# Designing an antibody Fv against nucleoid-associated protein A2V71_04020

The target is nucleoid-associated protein A2V71_04020, from Bacteria candidate phyla.

Target sequence: MFDKAKQLYGLQKKARAIQKELKETEVEAKAANGLVSVVFNGEQHIQEVLIDESLLKPENKRDLEKALQQCVAEAISRVQAIASEKMKAIAGDLNIPGM

Starting Fv, numbered sequentially along each chain: VH: QVQLVQSGAEVAKPGTSVKLSCKASGYTFTRYAIQWVKQRPGQGLEWIGTIRPGNGDTGYAQKFQGKATLTADKSSKTVYMHLSSLASEDSAVYYCARIIVKKSGVNPYWGQGTSVTVSS VL: DIVMTQSHLSMSTSLGDPVSITCKASQDISSRLAWYQQKPGQSPRRLIYSASIRDIGVPDRFTGSGAGTDFTFTISSVQAEDLAVYYCQQYYSDLLTFGGGTKLEIK

The predicted pose of the binder on its target:
């Protein structure tokens, strides 16, 4: 019981540190040959949207919409993977069976 | 398309000065910082300093205080580095690179480098 | 200034072998570390940031690990095109210092 409480404090402390690190981590995703990009932080908060001016014409509307959708989806997927990897490391550090 | 185009090679005499340029295009110039990096022949990368063109803030490595001065011209989207009192140890390739200070998720883009040769 | 130390100026390896390059910071820099590759005659290219996150388009064989003061860059299976000098750079402070570099040579 006492050792289990120590483990929970250790996990909570490491989880807070990783959450802070994720807030400060950024992930970029690109589409349209680099003409469209988005930046998210590790908490999935959007930080930047970058669109090359060459795409700001009516004939590019559909391509731009598609590129943005792809960027956002990729960025979220990358952030979730990074967060998952860091949480798995915490579980391994605490030597929890089956993790 | 992001581009950083640096000025051409310089040959200079000791004791003189040189002003190098780094012209940016393909992005919002004032949203990013520009770092400058020195590399002597066969040597490693040395960080010189960083400028934020949006507000003109600069920071320099102690070794380059008084040697290098960074400025920016928003209308031409160009960053300049002035090197004073040139000596043989200033012979190097100088790079500019676009960064976001303290936020590293955006891949930095590097200029092609400018060679400076200081000869007597 | 935060001093970044790469203890090996050069390392030799064979194609297909793993190699690890180390970098030590003079103070705790959290995970604010990047790894750069510079091939002969080229500008530097960032491969890894936040100690362990690969930039877009960087092959899976390049990995980074560490936090605090001790960092490691690993190439799991060295390829011929990996001939380069590798630099760490901290961005914990506004003074963005580089390590001295480690030249990777292929036997």
């Amino acid at each position: 019981m006492f050792d289990k409480a120590k483990q929970l404090y250790g996990l909570q402390k490491k989880a807070r540190a990783i959450q802070k690190e994720l807030k400060e981590t950024e992930v970029e995703a690109k589409a349209a040959n680099g003409l469209v990009s988005v930046v998210f932080n590790g908490e999935q908060h959007i930080q930047e949207v970058l669109i090359d001016e060459s795409l700001l014409k009516p004939e590019n509307k559909r391509d731009l919409e598609k590129a943005l959708q792809q960027c956002v989806a990729e960025a979220i997927s990358r952030v979730q993977a990074i967060a998952s990897e860091k949480m798995k490391a915490i579980a391994g550090d605490l030597n929890i069976p089956g993790m | 398309q992001v581009q950083l185009v640096q000025s051409g090679a310089e040959v200079a005499k000791p004791g003189t000065s040189v002003k190098l340029s780094c012209k940016a295009s393909g992005y919002t110039f004032t949203r990013y910082a520009i770092q400058w990096v020195k590399q002597r022949p066969g040597q490693g990368l040395e960080w010189i300093g960083t400028i934020r063109p949006g507000n003109g803030d600069t920071g320099y490595a102690q070794k380059f205080q008084g040697k290098a001065t960074l400025t920016a011209d928003k209308s031409s989207k160009t960053v300049y580095m002035h090197l004073s009192s040139l000596a043989s140890e200033d012979s190097a390739v100088y790079y500019c690179a676009r960064i976001i200070v303290k936020k590293s998720g955006v891949n930095p883009y590097w200029g092609q480098g400018t060679s400076v040769t200081v000869s007597s | 200034d935060i001093v970044m130390t790469q203890s090996h100026l050069s390392m030799s390896t064979s194609l297909g072998d793993p190699v690890s390059i180390t970098c030590k910071a003079s103070q705790d820099i959290s995970s604010r570390l990047a790894w750069y590759q510079q091939k002969p005659g080229q500008s530097p290219r960032r491969l890894i940031y936040s100690a362990s996150i690969r930039d877009i388009g960087v092959p899976d064989r390049f990995t980074g690990s560490g936090a605090g003061t001790d960092f490691t860059f690993t190439i799991s299976s060295v390829q011929a095109e990996d001939l380069a000098v590798y630099y760490c750079q901290q961005y914990y402070s506004d003074l963005l210092t580089f390590g001295g570099g480690t030249k990777l040579e292929i036997k």

All structures and binding outcomes described here come from computation and have not been measured.

## Step 1. What does heavy-chain R31M + light-chain Y49S do?

Predicted binding is reduced, so the starting design remains the running best. Heavy-chain R31, in CDR-H1, forms a salt bridge with target E48, while light-chain Y49, in the framework, lies against target E26 and hydrogen-bonds to its backbone. Methionine lacks the charge and serine lacks the reach. The variant cannot be placed reliably on the target, and either mutation could be responsible.

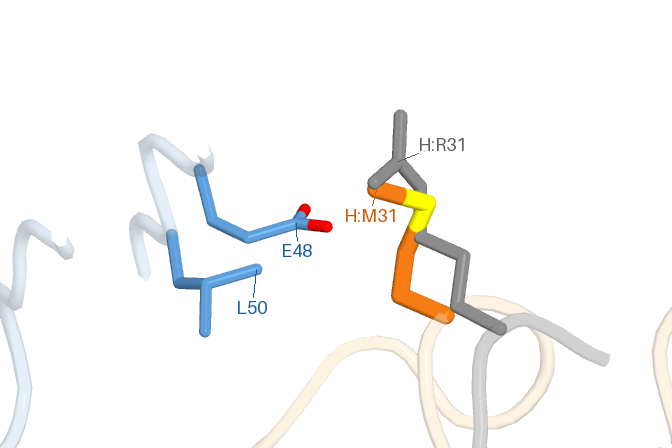
Heavy-chain R31M, with the old side chain in gray, the new one in orange and target E48 and L50 in blue. Here and below, any dashes link polar atoms that lie close in one sampled model; the text counts only contacts that most of the models share.

## Step 2. How does heavy-chain Y32I fare?

It ranks lower than the running best. This CDR-H1 tyrosine only grazes target L50, and with isoleucine the binding arrangement becomes uncertain. So faint a contact does not explain the loss.

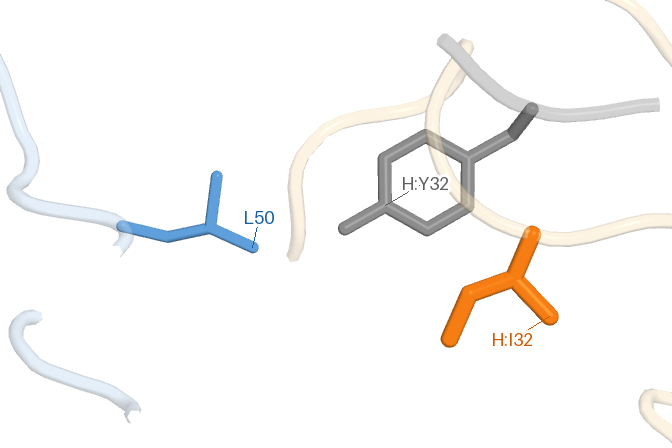
Heavy-chain Y32I beside target L50.

## Step 3. What happens with heavy-chain G105H?

The variant is predicted to bind worse. G105, in CDR-H3, just brushes target E26 and E28, and the histidine version yields no dependable model of the complex. The loop may need glycine's small size or flexibility here.

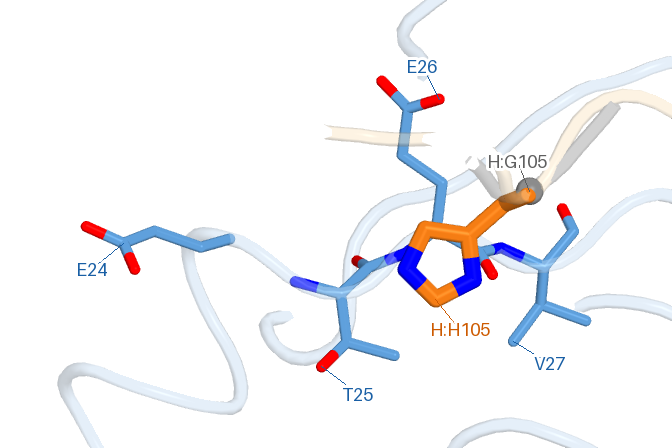
Heavy-chain G105H laid onto the earlier design's pose, near target E24, T25, E26 and V27.

## Step 4. What is the effect of heavy-chain I100R?

The modelled interface improves, and this variant becomes the running best. Isoleucine at this CDR-H3 position has no lasting contact with the target, whereas arginine rests against target E26 and forms a salt bridge with it. A long, positive side chain appears to suit this acidic strand. Elsewhere, heavy-chain R31 gains a hydrogen bond to the backbone of target Q47, and light-chain Y49 stops packing against target E26.

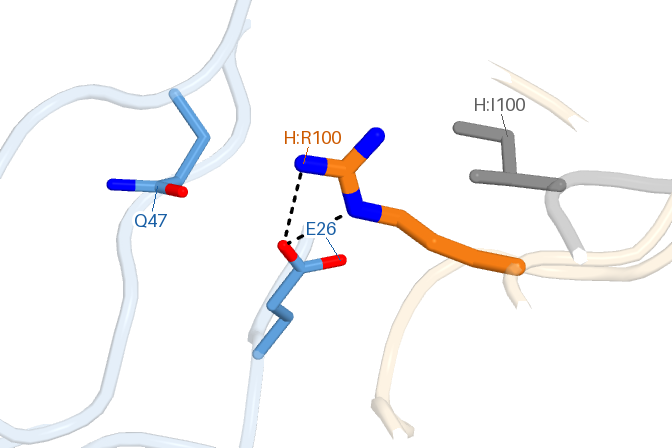
Heavy-chain I100R with target E26 and Q47.

## Step 5. How does heavy-chain G105K compare?

It ranks lower and is dropped. The glycine lightly touches target E26, V27 and E28, so lysine might seem a match for the nearby acids, yet the variant has no well-defined placement. With histidine also unfavorable, the likely constraint is space or backbone shape.

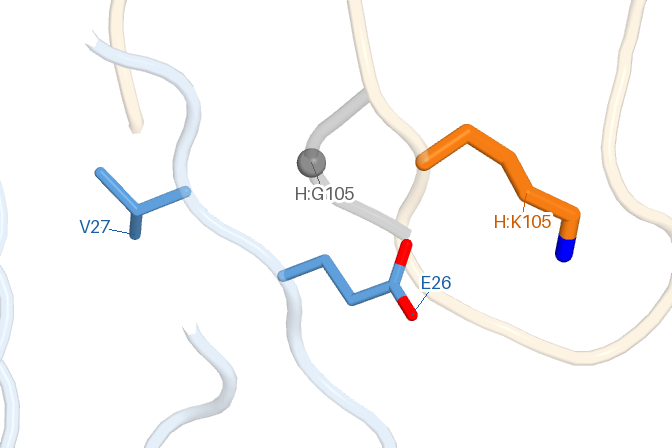
Heavy-chain G105K near target E26 and V27.

## Step 6. What follows from heavy-chain R100G + light-chain D94S?

The modelled interface deteriorates. Glycine gives up the arginine's salt bridge and packing with target E26, and heavy-chain K103 also loses its packing there. Light-chain position 94, in CDR-L3, makes no persistent target contact as either residue. The missing arginine is the likelier cause, though this step does not separate the mutations.

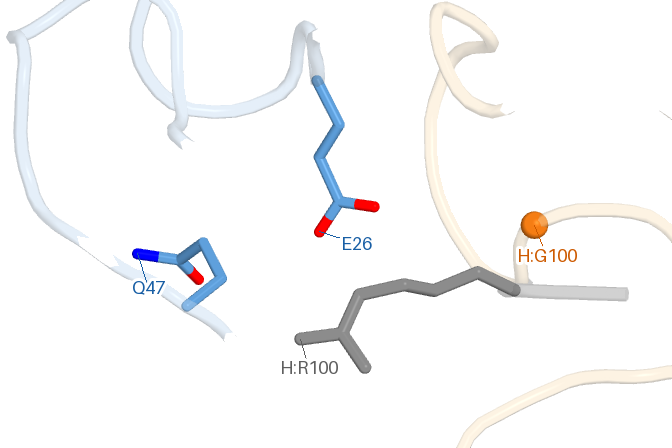
Heavy-chain R100G with target E26 and Q47.

## Step 7. What does heavy-chain A33S + R100D do?

Predicted binding is reduced. A33, in CDR-H1, has no regular contact with the target, while R100 pairs with target E26. Aspartate would put a negative charge near that glutamate, making repulsion plausible. However, the variant's position on the target is unresolved, and A33S may contribute.

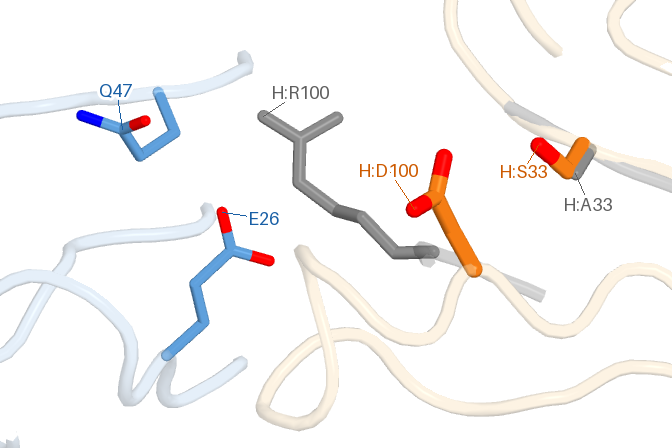
Heavy-chain A33S + R100D laid onto the earlier design's pose, with target E26 and Q47.

## Step 8. How does heavy-chain K102S fare?

Predicted binding is essentially unchanged, and the running best keeps its lysine. Both lysine and serine at this CDR-H3 position only skim target E24. A positive charge here seems to add little, perhaps because it forms no salt bridge.

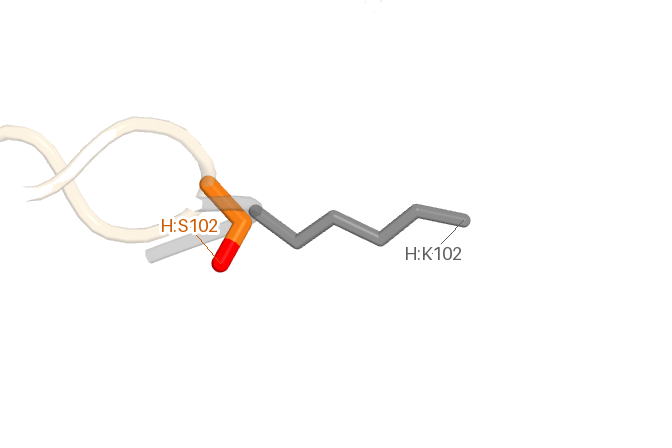
Heavy-chain K102S, with no target residue close enough to be drawn.

## Step 9. What happens with heavy-chain V106P?

The variant is predicted to bind better and becomes the running best. Valine and proline both sit against target V39, a hydrophobic strand residue, so the contacts alone do not explain the gain. Proline restricts the backbone and may hold CDR-H3 in a suitable shape while preserving the nonpolar contact.

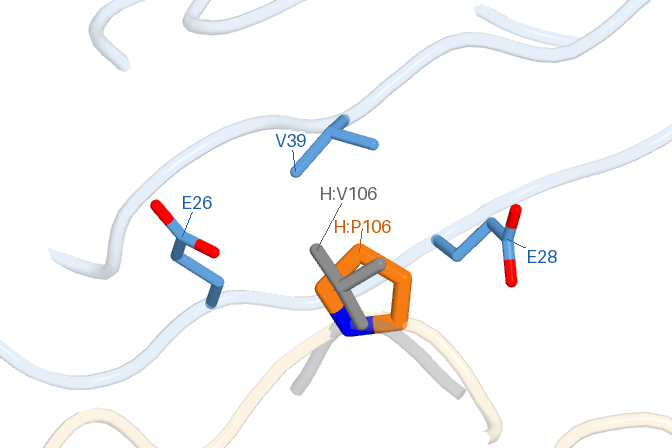
Heavy-chain V106P with target E26, E28 and V39.

## Step 10. What is the effect of light-chain R54T + D94S?

Predicted binding is greatly improved, and both mutations join the running best. Light-chain position 54, in CDR-L2, hydrogen-bonds through its backbone to target R78 before and after, while position 94 still has no stable target contact.

The contact changes lie elsewhere. Heavy-chain Y27 now packs against target L50, heavy-chain K103 against target E24 and heavy-chain P106 against target E28, which light-chain I56 releases. Removing a positive charge near target R78 may ease repulsion and let the Fv settle differently, but neither mutation is tested alone, so the credit belongs to the pair.

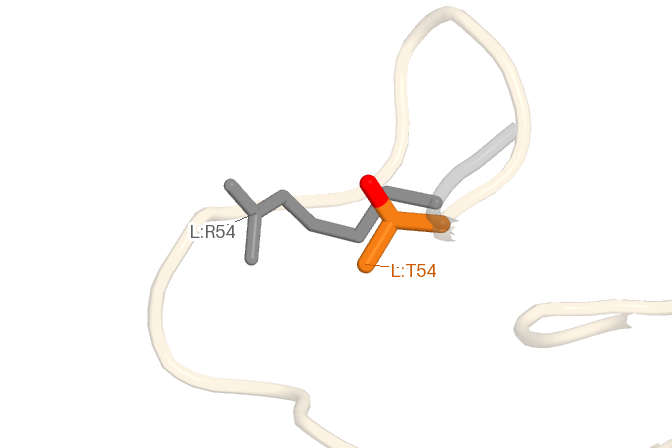
Light-chain R54T, with no target residue near enough to be drawn.

## Step 11. How does heavy-chain S104T compare?

It ranks far lower than the running best. S104, in CDR-H3, makes backbone-to-backbone hydrogen bonds with target E24 and E26 and nestles against target T25. Threonine keeps only a glancing contact with those glutamates, suggesting that its extra methyl group obstructs the close approach of the backbones. Heavy-chain Y27 and P106 also lose their packing against target L50 and E28, respectively, although heavy-chain N107 gains a backbone hydrogen bond to target E28.

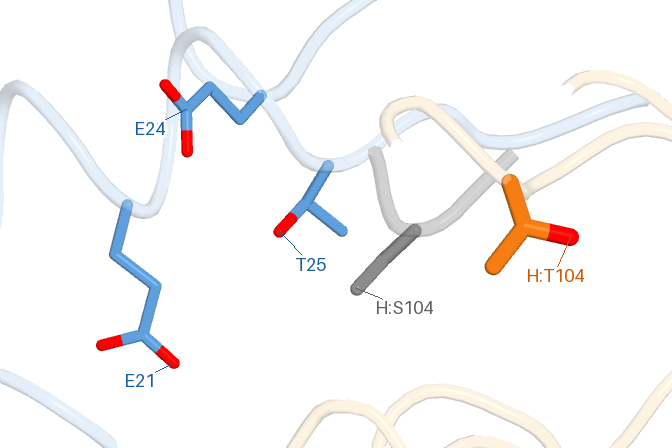
Heavy-chain S104T near target E21, E24 and T25.

## Step 12. What follows from heavy-chain R31H + light-chain Y91F?

The modelled interface deteriorates sharply. Heavy-chain R31 holds target E48 by a salt bridge and the backbone of target Q47 by a hydrogen bond, whereas the shorter, mostly neutral histidine scarcely reaches E48. Heavy-chain Y27, S104 and P106 lose packing contacts, while K103 and N107 of the same chain gain contacts. Light-chain position 91, in CDR-L3, has no sustained target contact either way, which points toward R31H without isolating it.

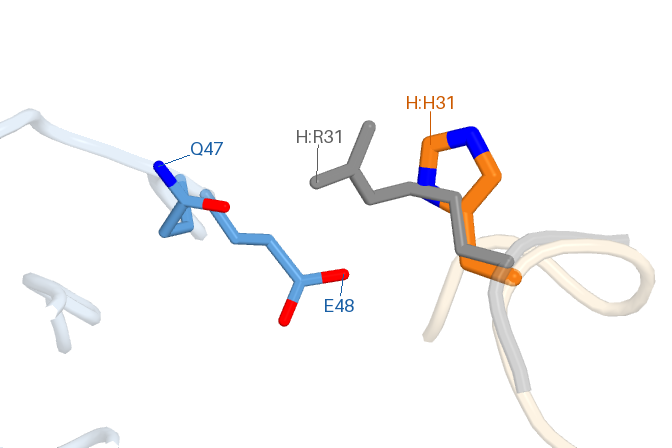
Heavy-chain R31H with target Q47 and E48.

## Step 13. What does heavy-chain Y32Q + R100S do?

The variant is predicted to bind much worse. In the running best, Y32 now lies against target E48 and hydrogen-bonds to it, and R100 supplies its salt bridge to target E26. The mutations remove an aromatic ring and a positive charge together, and no trustworthy arrangement of the complex emerges. Their separate effects are unknown.

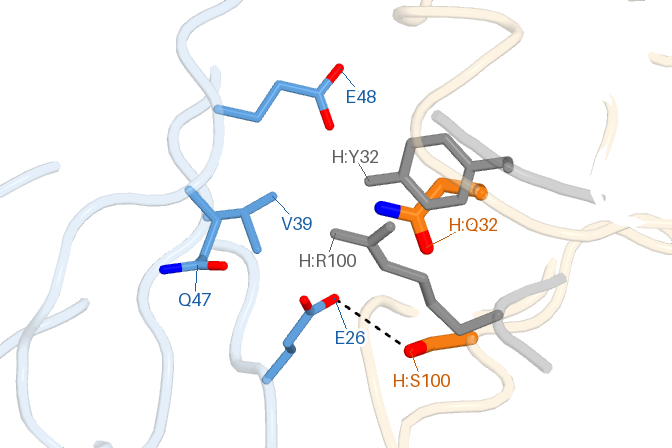
Heavy-chain Y32Q + R100S with target E26, V39, Q47 and E48.

## Step 14. How does heavy-chain G26H + R31G fare?

Predicted binding is greatly reduced. In CDR-H1, G26H trades a marginal contact with target L50 for one with target D52, while R31G removes the bonds to target Q47 and E48. Heavy-chain Q1 and Y27 lose their packing against target L35 and L50, and heavy-chain K103 shifts from target E24 to E26. Every variant lacking heavy-chain R31 has ranked lower, which suggests that it matters, though each carries a second mutation.

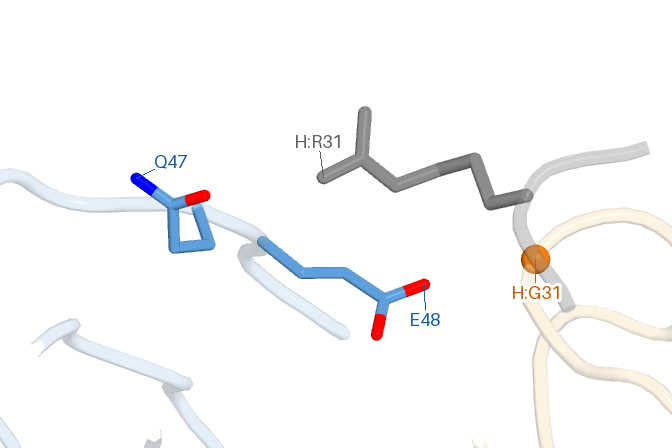
Heavy-chain R31G with target Q47 and E48.

## Step 15. What happens with light-chain R32E?

The design ranks far lower. R32, in CDR-L1, forms salt bridges with target E21 and E24, both in a helix. Glutamate loses these and places a negative charge close to E24, probably turning attraction into repulsion. Heavy-chain S104 also loses its backbone bond to target E24 and its packing against T25, and heavy-chain Y27 comes away from target L50. New contacts with target E28 do not compensate.

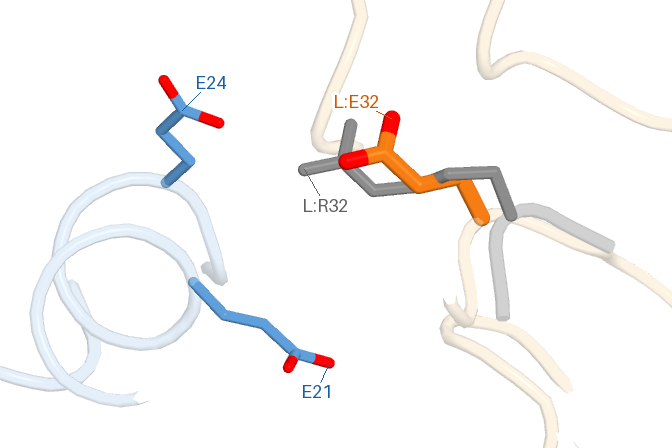
Light-chain R32E with target E21 and E24.

## Step 16. What is the effect of heavy-chain R100Y?

The modelled interface deteriorates markedly. Tyrosine lies against target E26 but cannot form the arginine's salt bridge. Heavy-chain R31 takes up a salt bridge with E26 and loses its hydrogen bond to target Q47, while heavy-chain Y27 and Y32 lose their packing against target L50 and E48. This single mutation suggests that bulk cannot substitute for positive charge at position 100.

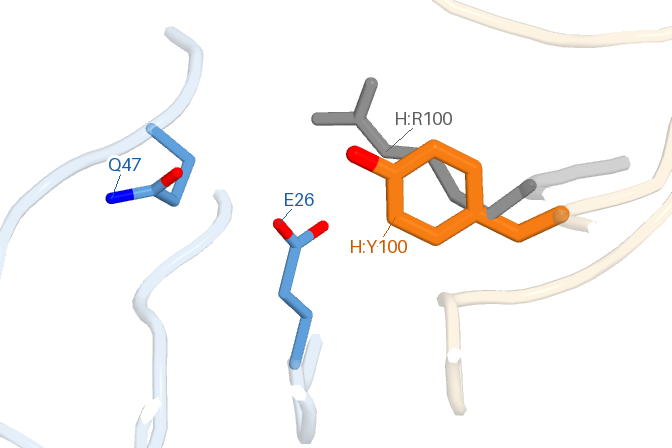
Heavy-chain R100Y with target E26 and Q47.

## Step 17. How does heavy-chain R100E + light-chain I53V compare?

It is predicted to bind far worse. The first mutation replaces the salt-bridge partner of target E26 with a like charge, and the second shortens a CDR-L2 side chain that rests on target I82. The variant has no reliable binding geometry. Repulsion would fit the earlier result with aspartate, but reduced hydrophobic packing may contribute too.

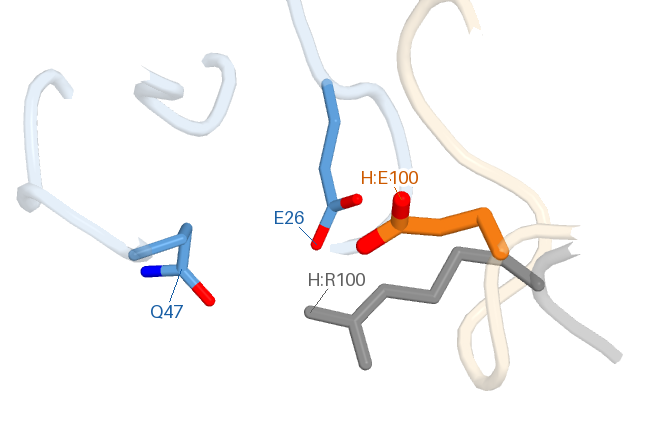
Heavy-chain R100E laid onto the earlier design's pose, with target E26 and Q47.

## Step 18. What follows from light-chain Y49G?

Predicted binding is strongly reduced. The framework tyrosine hydrogen-bonds to the backbone of target E26, and glycine leaves no lasting contact in its place. Heavy-chain S104 and P106 lose their packing against target T25 and E28, and heavy-chain Q1 exchanges its contact with target L35 for a hydrogen bond to the backbone of target N33. Besides making its own bond, the tyrosine may help to position CDR-H3.

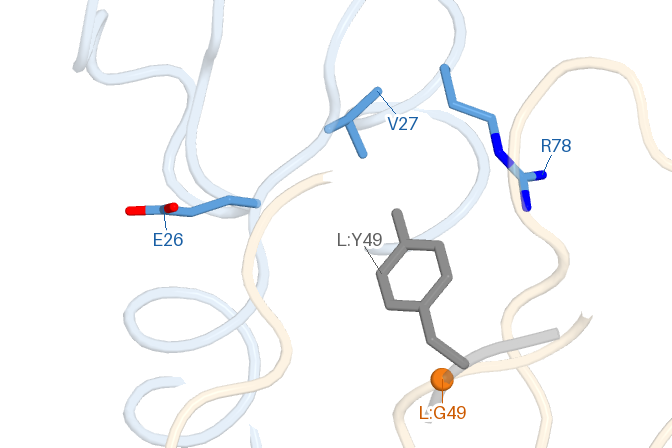
Light-chain Y49G with target E26, V27 and R78.

## What does this target want from a binder?

The best design overall is the one from step 10, which ranks far higher than the start and has a confidently modelled interface. It carries heavy-chain I100R + V106P and light-chain R54T + D94S.

Its sequence is: VH: QVQLVQSGAEVAKPGTSVKLSCKASGYTFTRYAIQWVKQRPGQGLEWIGTIRPGNGDTGYAQKFQGKATLTADKSSKTVYMHLSSLASEDSAVYYCARIRVKKSGPNPYWGQGTSVTVSS VL: DIVMTQSHLSMSTSLGDPVSITCKASQDISSRLAWYQQKPGQSPRRLIYSASITDIGVPDRFTGSGAGTDFTFTISSVQAEDLAVYYCQQYYSSLLTFGGGTKLEIK

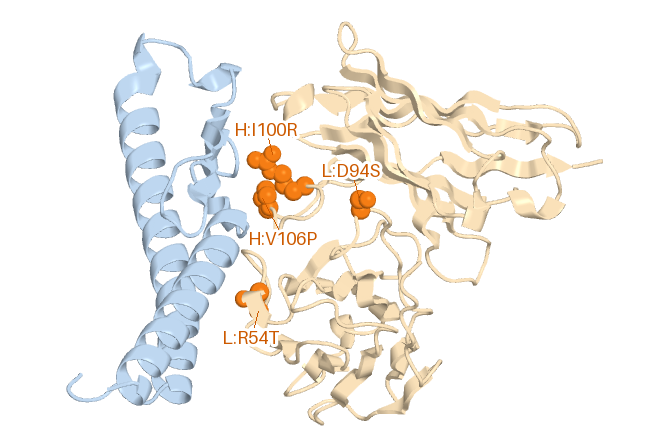
The whole final complex, with the target in pale blue, the binder in pale orange and the side chains that differ from the start as orange spheres.

The predictions favor arginines placed to pair with the target's glutamates: heavy-chain R100 with E26, heavy-chain R31 with E48, and light-chain R32 with E21 and E24. Single mutations support the first and last, while the evidence for R31 comes from paired mutations. Placement seems to matter more than total charge, since heavy-chain K102 is dispensable and the best design has threonine at light-chain position 54, beside target R78.

They also favor a close-fitting CDR-H3, with serine at heavy-chain position 104 for backbone pairing, glycine at 105, and proline at 106 against target E26, E28 and V39. Tyrosines add hydrogen bonds, from light-chain Y49 to the backbone of target E26, from heavy-chain Y32 to target E48, and from the untested heavy-chain Y109 to target E28 and K30. Nonpolar contacts include heavy-chain Y27 on target L50 and light-chain I53 and I56 on target I82 and A29, though none is tested alone.

The predictions argue against acidic residues facing the target's glutamates, neutral replacements for the paired arginines, extra bulk at heavy-chain positions 104 and 105, and removal of the tyrosine at light-chain position 49 or heavy-chain position 32.